User: The target is a nuclear transport factor 2 family protein from Alphaproteobacteria: MAITVEEVLALGERWCDTLREGGEIAEREAFFLYHPARIYVQESGASMTLEDHHAYHEQFAFQRLELGDFVIAQLSSEPERARAIGSLYWEAHFPEEDGRPPLRATVGEDWIVERMPDGELKFVLWLNTSHHFLPDSAVDRLKLD

The starting design is a 71-residue minibinder: SEEAYKKFVELAERLLEKAKELKESGEIKDFEIFLLLTESLKGNIYFNIIVVLKDPDDNYHTKLRSIKIPR

Predicted complex (target, then binder):
Amino acid sequence: MAITVEEVLALGERWCDTLREGGEIAEREAFFLYHPARIYVQESGASMTLEDHHAYHEQFAFQRLELGDFVIAQLSSEPERARAIGSLYWEAHFPEEDGRPPLRATVGEDWIVERMPDGELKFVLWLNTSHHFLPDSAVDRLKLD
Amino acid sequence: SEEAYKKFVELAERLLEKAKELKESGEIKDFEIFLLLTESLKGNIYFNIIVVLKDPDDNYHTKLRSIKIPR
């Protein structure tokens, strides 16, 4: 009936696995209701296609991602939608020869999800509300077209 | 805030009217508008308008407009 925070965290965790493991763009598109999917970056006012997002992440040798706590609000029952607000801890490590320290940030996340007829959730909207970089982080901003 | 709210309402109305015109002209098949209040990890609060447009080829085009609410 209602979308649970556990279900949203499960969706988010599967998404994070695609970043950790270098999943294909088509695999990531399947997480979204609208195509081509976009991730919105509030602080810059920009958006990234998943192609842009993938290209940005290719510069890293590996990444660590940890979902924080999320709070959920039910938005509707037909279609069944919920808003989930929380955070994501993100580290992105450059290749060893690069020499830069890793990027380290807490990322604010604001999602709308919808339950599909098969019972699975998809992202309707992904809003990245902020990046809070730690003092020892390398700082890099995604250049959007 | 009353001024930020009025600006938000005016922007939302303008974007809605434009989306309706595009649908009526056939430039898009459909649209959806999201009105969201967000708070960043830094404590900044925004009114946000996200417009999703479905073009005749079933591709989606989206735009975010945000108005920061003074603290």

Where do they meet?

Advisor: Three binder strands and a loop lie against a site made mostly of target strands. The binder's Phe34 and Ile50 cover a nonpolar patch formed by target Ile112, Val124 and Leu125, while its third strand runs past target Tyr34, His35 and Tyr40. Target Gln42, Arg81 and Arg83 supply polar partners. Every structure and outcome here comes from computation, not from measurement.

User: What does L64Y do?

Advisor: Predicted affinity is much higher. On the binder's third strand, Leu64 rests against target Tyr40, whereas Tyr64 also reaches Gly45 and Ala46. The broad ring probably covers this surface better, outweighing the hydrogen bonds lost from binder Thr62 and Ser66. The edit is kept.

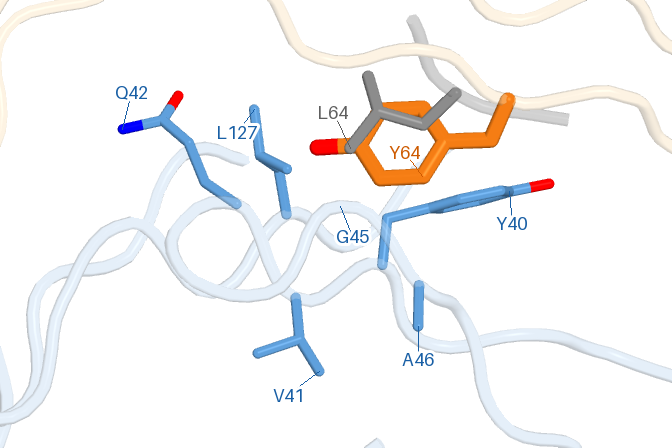
L64Y near target Tyr40, Gly45 and Ala46, with the old side chain gray, the new one orange and target residues blue. These views use one predicted model apiece and draw its polar contacts as dashes; the text counts only contacts that most of the models share.

User: And another tyrosine, T38Y?

Advisor: This variant has lower predicted affinity than the best design so far. The first-strand residue trades its hydrogen bond to target Gln42 for one to Thr129 and packs against both. However, binder Leu41 loses its packing with target Thr106, Val107 and Gly108, suggesting that the bulky ring displaces the neighboring loop. Thr38 stays.

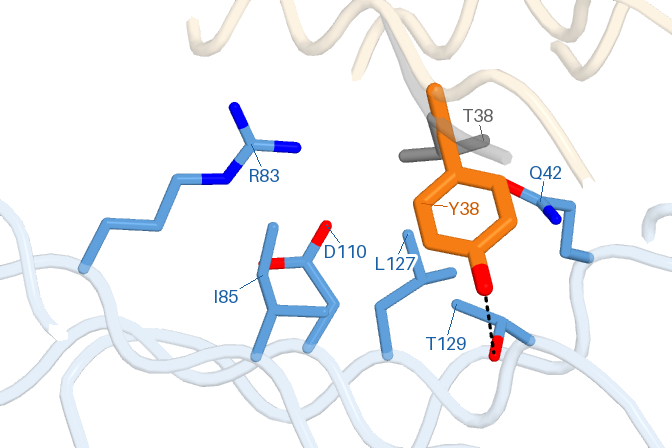
T38Y with target Gln42, Arg83 and Thr129.

User: What about E32T?

Advisor: Predicted affinity is far lower. Binder Glu32, on the first strand, forms a hydrogen bond with target Tyr34 and a salt bridge with Arg81. Threonine, shorter and uncharged, makes no lasting contact, so the edit is dropped.

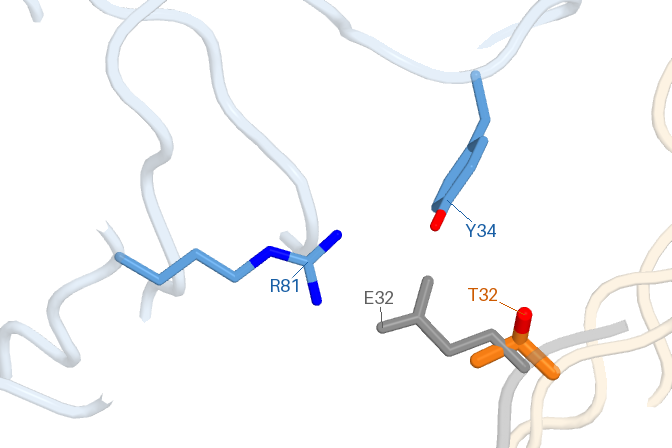
E32T beside target Tyr34 and Arg81.

User: How does E32Q compare?

Advisor: It too gives much lower predicted affinity than the best design so far. Glutamine has glutamate's reach and hydrogen-bonds to both target Tyr34 and Arg81, but cannot form the salt bridge. Together, these variants suggest that the negative charge itself matters, and Glu32 remains.

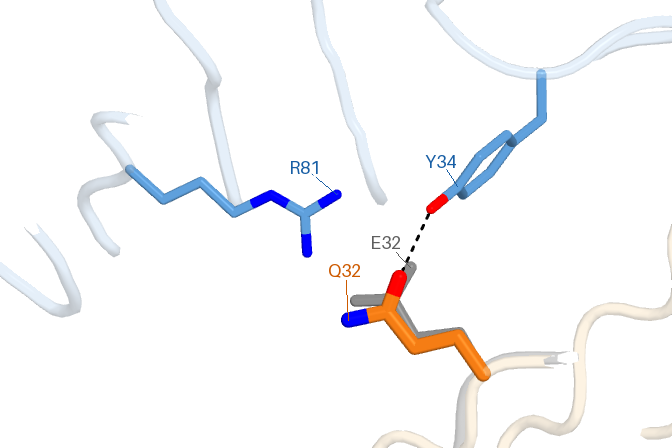
E32Q beside target Tyr34 and Arg81.

User: What happens with L36D?

Advisor: Predicted affinity falls sharply. The binder's first-strand Leu36 lightly brushes target Arg83, Ile112, Leu125 and Leu127. Aspartate gains a salt bridge to Arg83 but also sits near target Asp110. Repulsion, and the cost of placing a charge in partly nonpolar surroundings, probably outweigh the bridge. Leucine stays.

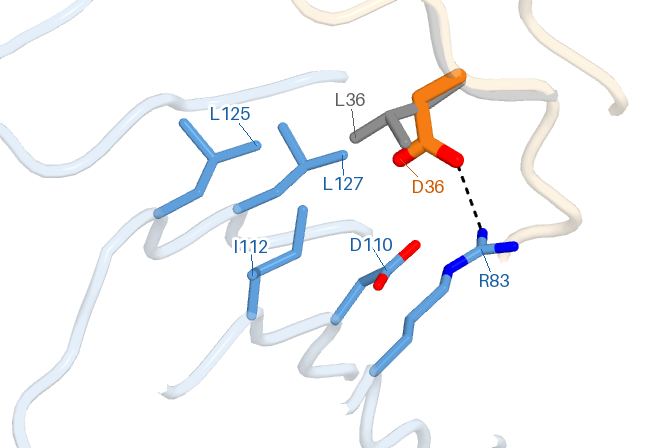
L36D among target Arg83, Asp110, Ile112, Leu125 and Leu127.

User: And K42N, in the binder's loop?

Advisor: Predicted affinity is essentially unchanged. Lys42 forms a salt bridge with target Glu43 and a hydrogen bond to the backbone of His131, while asparagine only grazes Glu43. Those bonds apparently contribute little overall. The edit is not adopted.

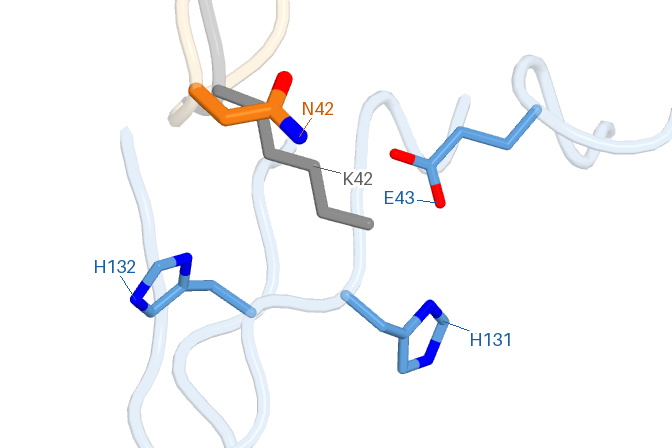
K42N with target Glu43, His131 and His132.

User: What does I50V change?

Advisor: Predicted affinity stays about level. At this second-strand position, both side chains rest on target Tyr40 and Leu125, so isoleucine's extra carbon seems dispensable. With nothing gained, Ile50 remains.

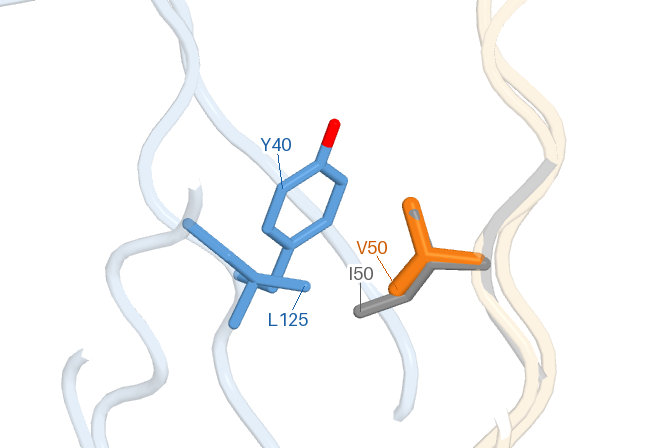
I50V next to target Tyr40 and Leu125.

User: How does L41R fare?

Advisor: It lowers predicted affinity. From the binder's loop, Leu41 lies against target Thr106, Val107 and Gly108, with a backbone hydrogen bond to Ser130. Arginine retains only the Thr106 contact. A compact nonpolar side chain seems to fit better than a long charged one, and leucine is retained.

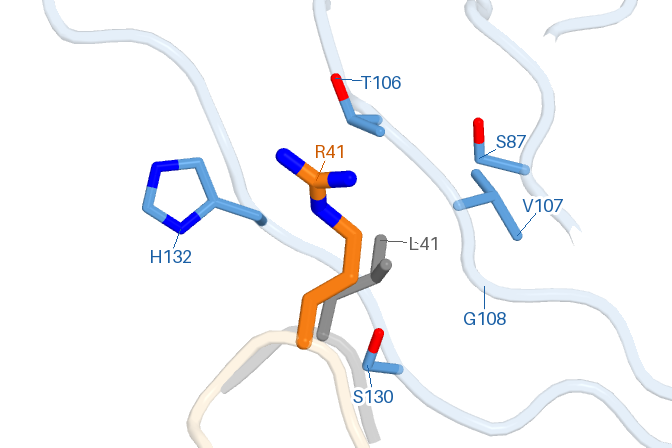
L41R with target Thr106, Val107, Gly108 and Ser130.

User: What about F34E?

Advisor: Predicted affinity is far lower, and the edit is discarded. Phe34, on the binder's first strand, covers target Ile112, Val124 and Leu125. The variant cannot be placed reliably on the target, so its contacts are unknown, but a carboxylate is probably a poor substitute on such a hydrophobic patch.

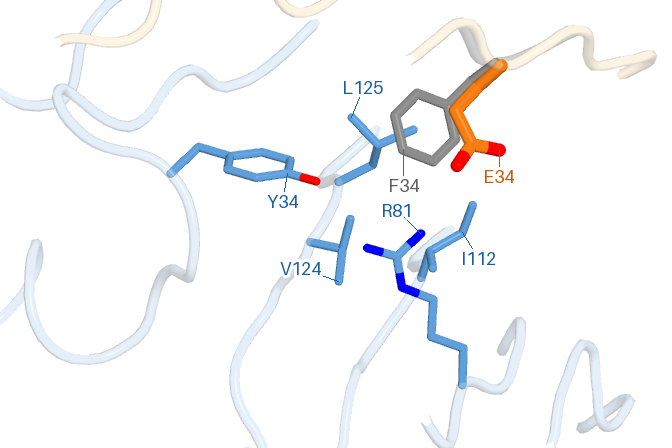
F34E laid onto the earlier design's pose, near target Ile112, Val124 and Leu125.

User: And L37W?

Advisor: There is no appreciable change in predicted affinity. This first-strand residue hydrogen-bonds to target Arg83 through its own backbone, which tryptophan does equally well. Binder Asn48 picks up a contact with target Leu127, to no evident benefit. Leu37 stays.

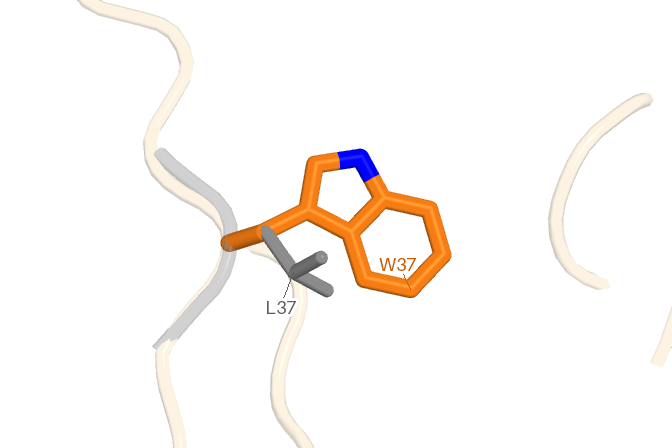
L37W, with no target residue close enough to draw.

User: What if K42E, T62Q and Y64L come together?

Advisor: Predicted affinity is lower. Binder Glu42 puts a like charge beside target Glu43, where lysine has a salt bridge, and Leu64 gives up tyrosine's contact with target Ala46. Binder Gln62 adds hydrogen bonds to target Tyr40 and the Pro36 backbone. Undoing L64Y plausibly contributes, but this variant cannot apportion the loss. None of the edits is kept.

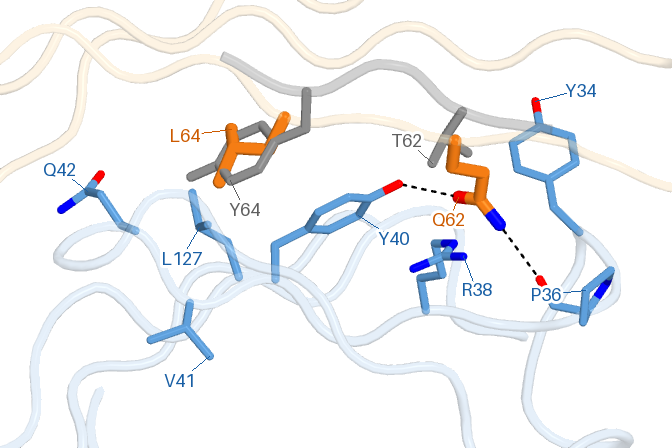
Y64L and T62Q with target Pro36, Arg38 and Tyr40.

User: What does T62D do by itself?

Advisor: Predicted affinity is higher, making this the best design so far. On the third strand, Thr62 leans on target Arg38 and Tyr40. Aspartate preserves that packing and adds a salt bridge to Arg38, plus hydrogen bonds to target Tyr40 and Ser47. A positive charge with hydroxyl groups nearby appears to suit a carboxylate well.

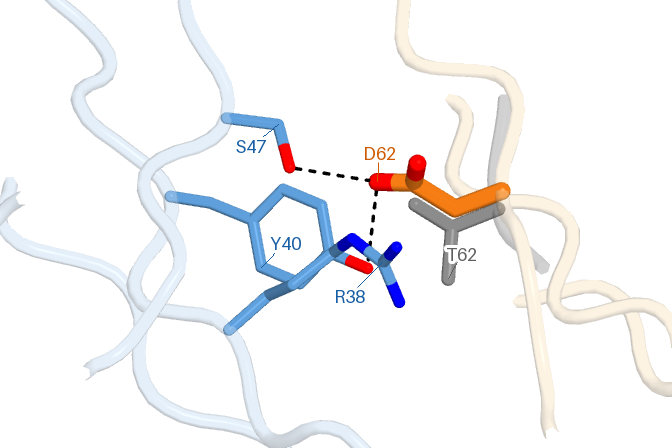
T62D with target Arg38, Tyr40 and Ser47.

User: And Y60H, on the same strand?

Advisor: Predicted affinity is about the same. Histidine retains the packing against target Tyr34 and the backbone hydrogen bonds to His35 and Arg38. It exchanges packing on His35 for a further hydrogen bond to that residue's backbone, apparently an even trade. This variant is set aside.

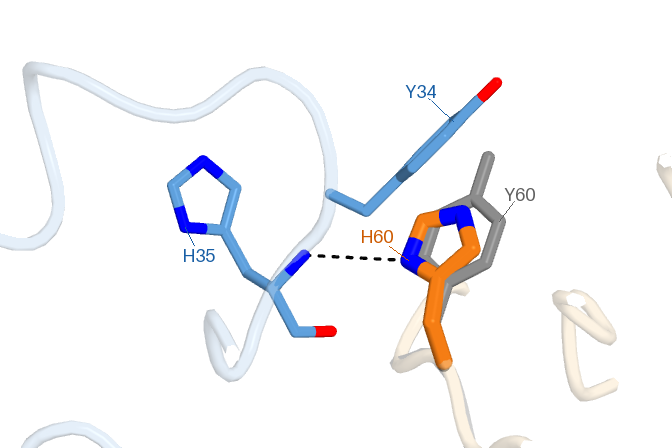
Y60H beside target Tyr34 and His35.

User: How about E32Q, T38K and N59S combined?

Advisor: The combination has much lower predicted affinity and is dropped. Binder Gln32 again lacks the salt bridge to target Arg81. Lys38 swaps a hydrogen bond with target Gln42 for packing on Ile85 and Thr129, and binder Ser59 loses asparagine's contact with target Pro36. E32Q is costly alone and could account for the drop, leaving the other edits' effects unclear.

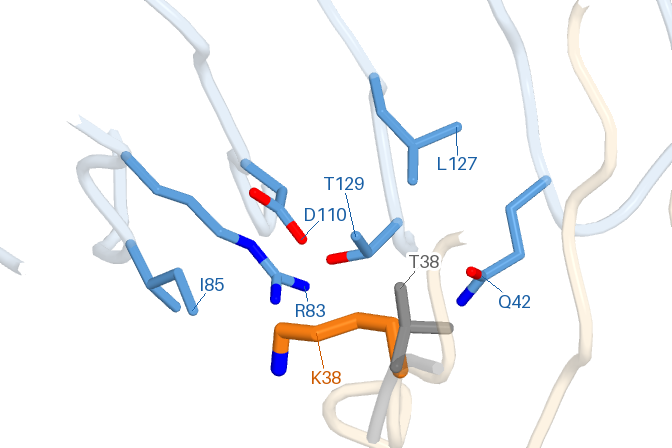
T38K with target Gln42, Ile85 and Thr129.

User: What does N59K do?

Advisor: Predicted affinity is again far lower. Third-strand Asn59 sits against target Pro36, whereas lysine finds no stable partner. Contacts also shift elsewhere: binder Tyr60 loses its packing on target Tyr34, which binder Lys54 now engages. This suggests a wider disturbance of the interface, although the contacts do not fully explain so large a loss. Asn59 stays.

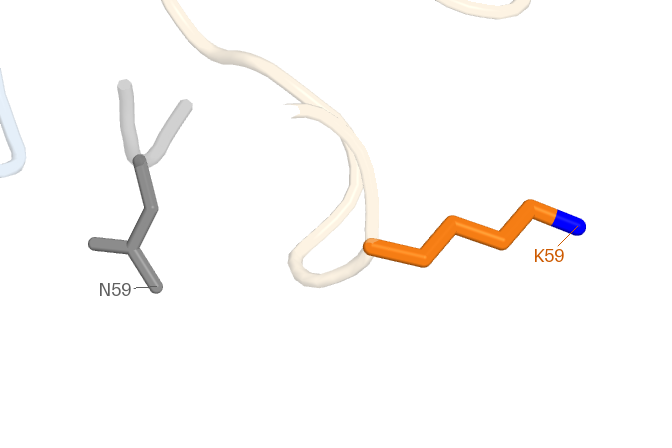
N59K, with the old binder laid onto the new pose and no target residue close enough to draw.

User: What about S40D, I45L and Y60H together?

Advisor: Predicted affinity is higher, and all three edits are carried forward. On the first strand, Ser40 only skims target Gln42, Thr129 and Ser130, while Asp40 settles against the latter two. Binder position 45, on the second strand, has no persistent contact before or after, and His60 behaves as it does alone. Binder Lys42 loses its bonds to target Glu43 and His131. Since Y60H alone is neutral, the new packing at Asp40 is a plausible contributor, but no variant isolates it.

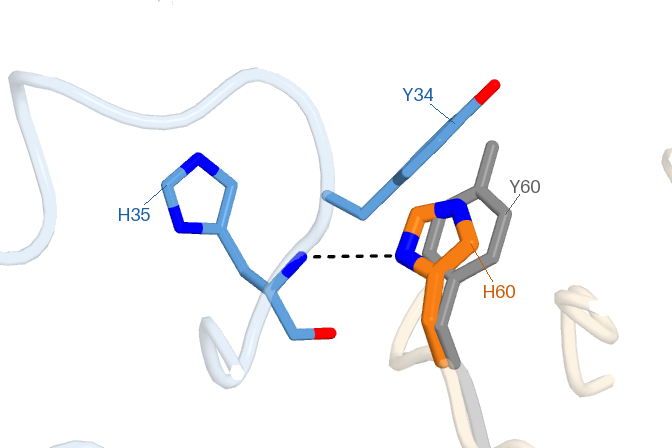
Y60H in the combined variant, beside target Tyr34 and His35.

User: How does V52W fare?

Advisor: It makes predicted affinity much lower. Second-strand Val52 touches target Tyr34, and tryptophan extends to Arg38 and Tyr40, hydrogen-bonding to the latter. Yet binder Asn59 loses target Pro36, and binder His60 loses its backbone bond to target Arg38. The large ring probably crowds the third strand out of position, so valine stays.

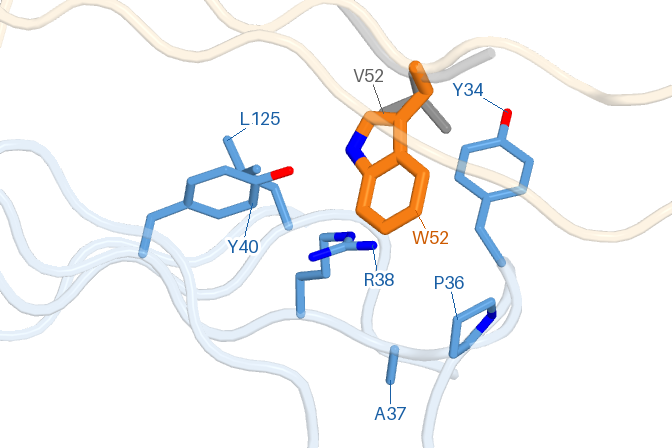
V52W among target Tyr34, Pro36, Arg38 and Tyr40.

User: And L37Y?

Advisor: Predicted affinity hardly moves, and the edit is not kept. Like leucine and tryptophan, tyrosine maintains the backbone hydrogen bond to target Arg83, consistent with a side chain that plays little part in the interface.

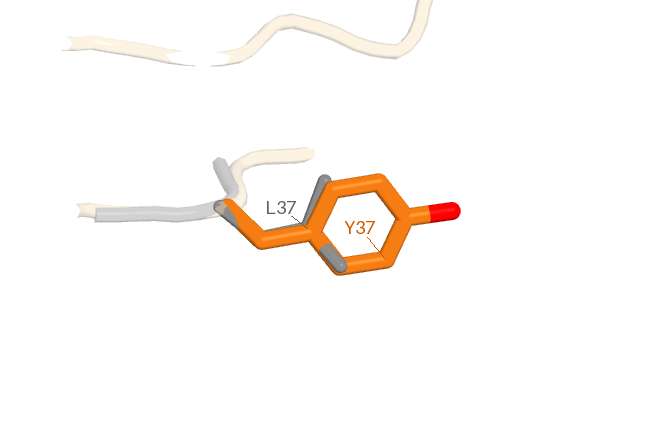
L37Y, with no target residue near enough to show.

User: Which design is best overall?

Advisor: The one carrying S40D, I45L, Y60H, T62D and L64Y. Its interface is modelled with confidence, and its predicted affinity is much higher than the starting design's.

Its sequence is: SEEAYKKFVELAERLLEKAKELKESGEIKDFEIFLLLTEDLKGNLYFNIIVVLKDPDDNHHDKYRSIKIPR

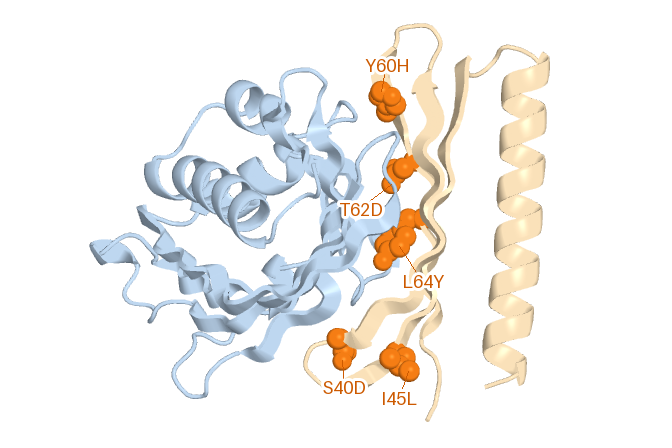
The whole final complex, with the target pale blue, the binder pale orange and side chains that differ from the start as orange spheres.

User: What does this target want from a binder?

Advisor: The predictions favor carboxylates facing particular target arginines: binder Glu32 at Arg81, and binder Asp62 at Arg38. They also favor nonpolar or aromatic cover, with binder Phe34 on target Ile112, Val124 and Leu125, binder Leu41 on target Thr106 to Gly108, and binder Tyr64 across target Tyr40, Gly45 and Ala46.

Modest side chains suit binder positions 38, 52 and 59, where threonine, valine and asparagine outperform the larger replacements tried. Position 60 accepts tyrosine or histidine with its backbone bonds intact, and positions 37, 42 and 50 tolerate the single edits tried. Binder Asp40 and Leu45 are supported only as part of a combination.

The predictions argue against neutralizing binder Glu32, putting charges at its nonpolar positions 34, 36 and 41, and adding bulky rings at 38 or 52, where new contacts come at the expense of existing ones.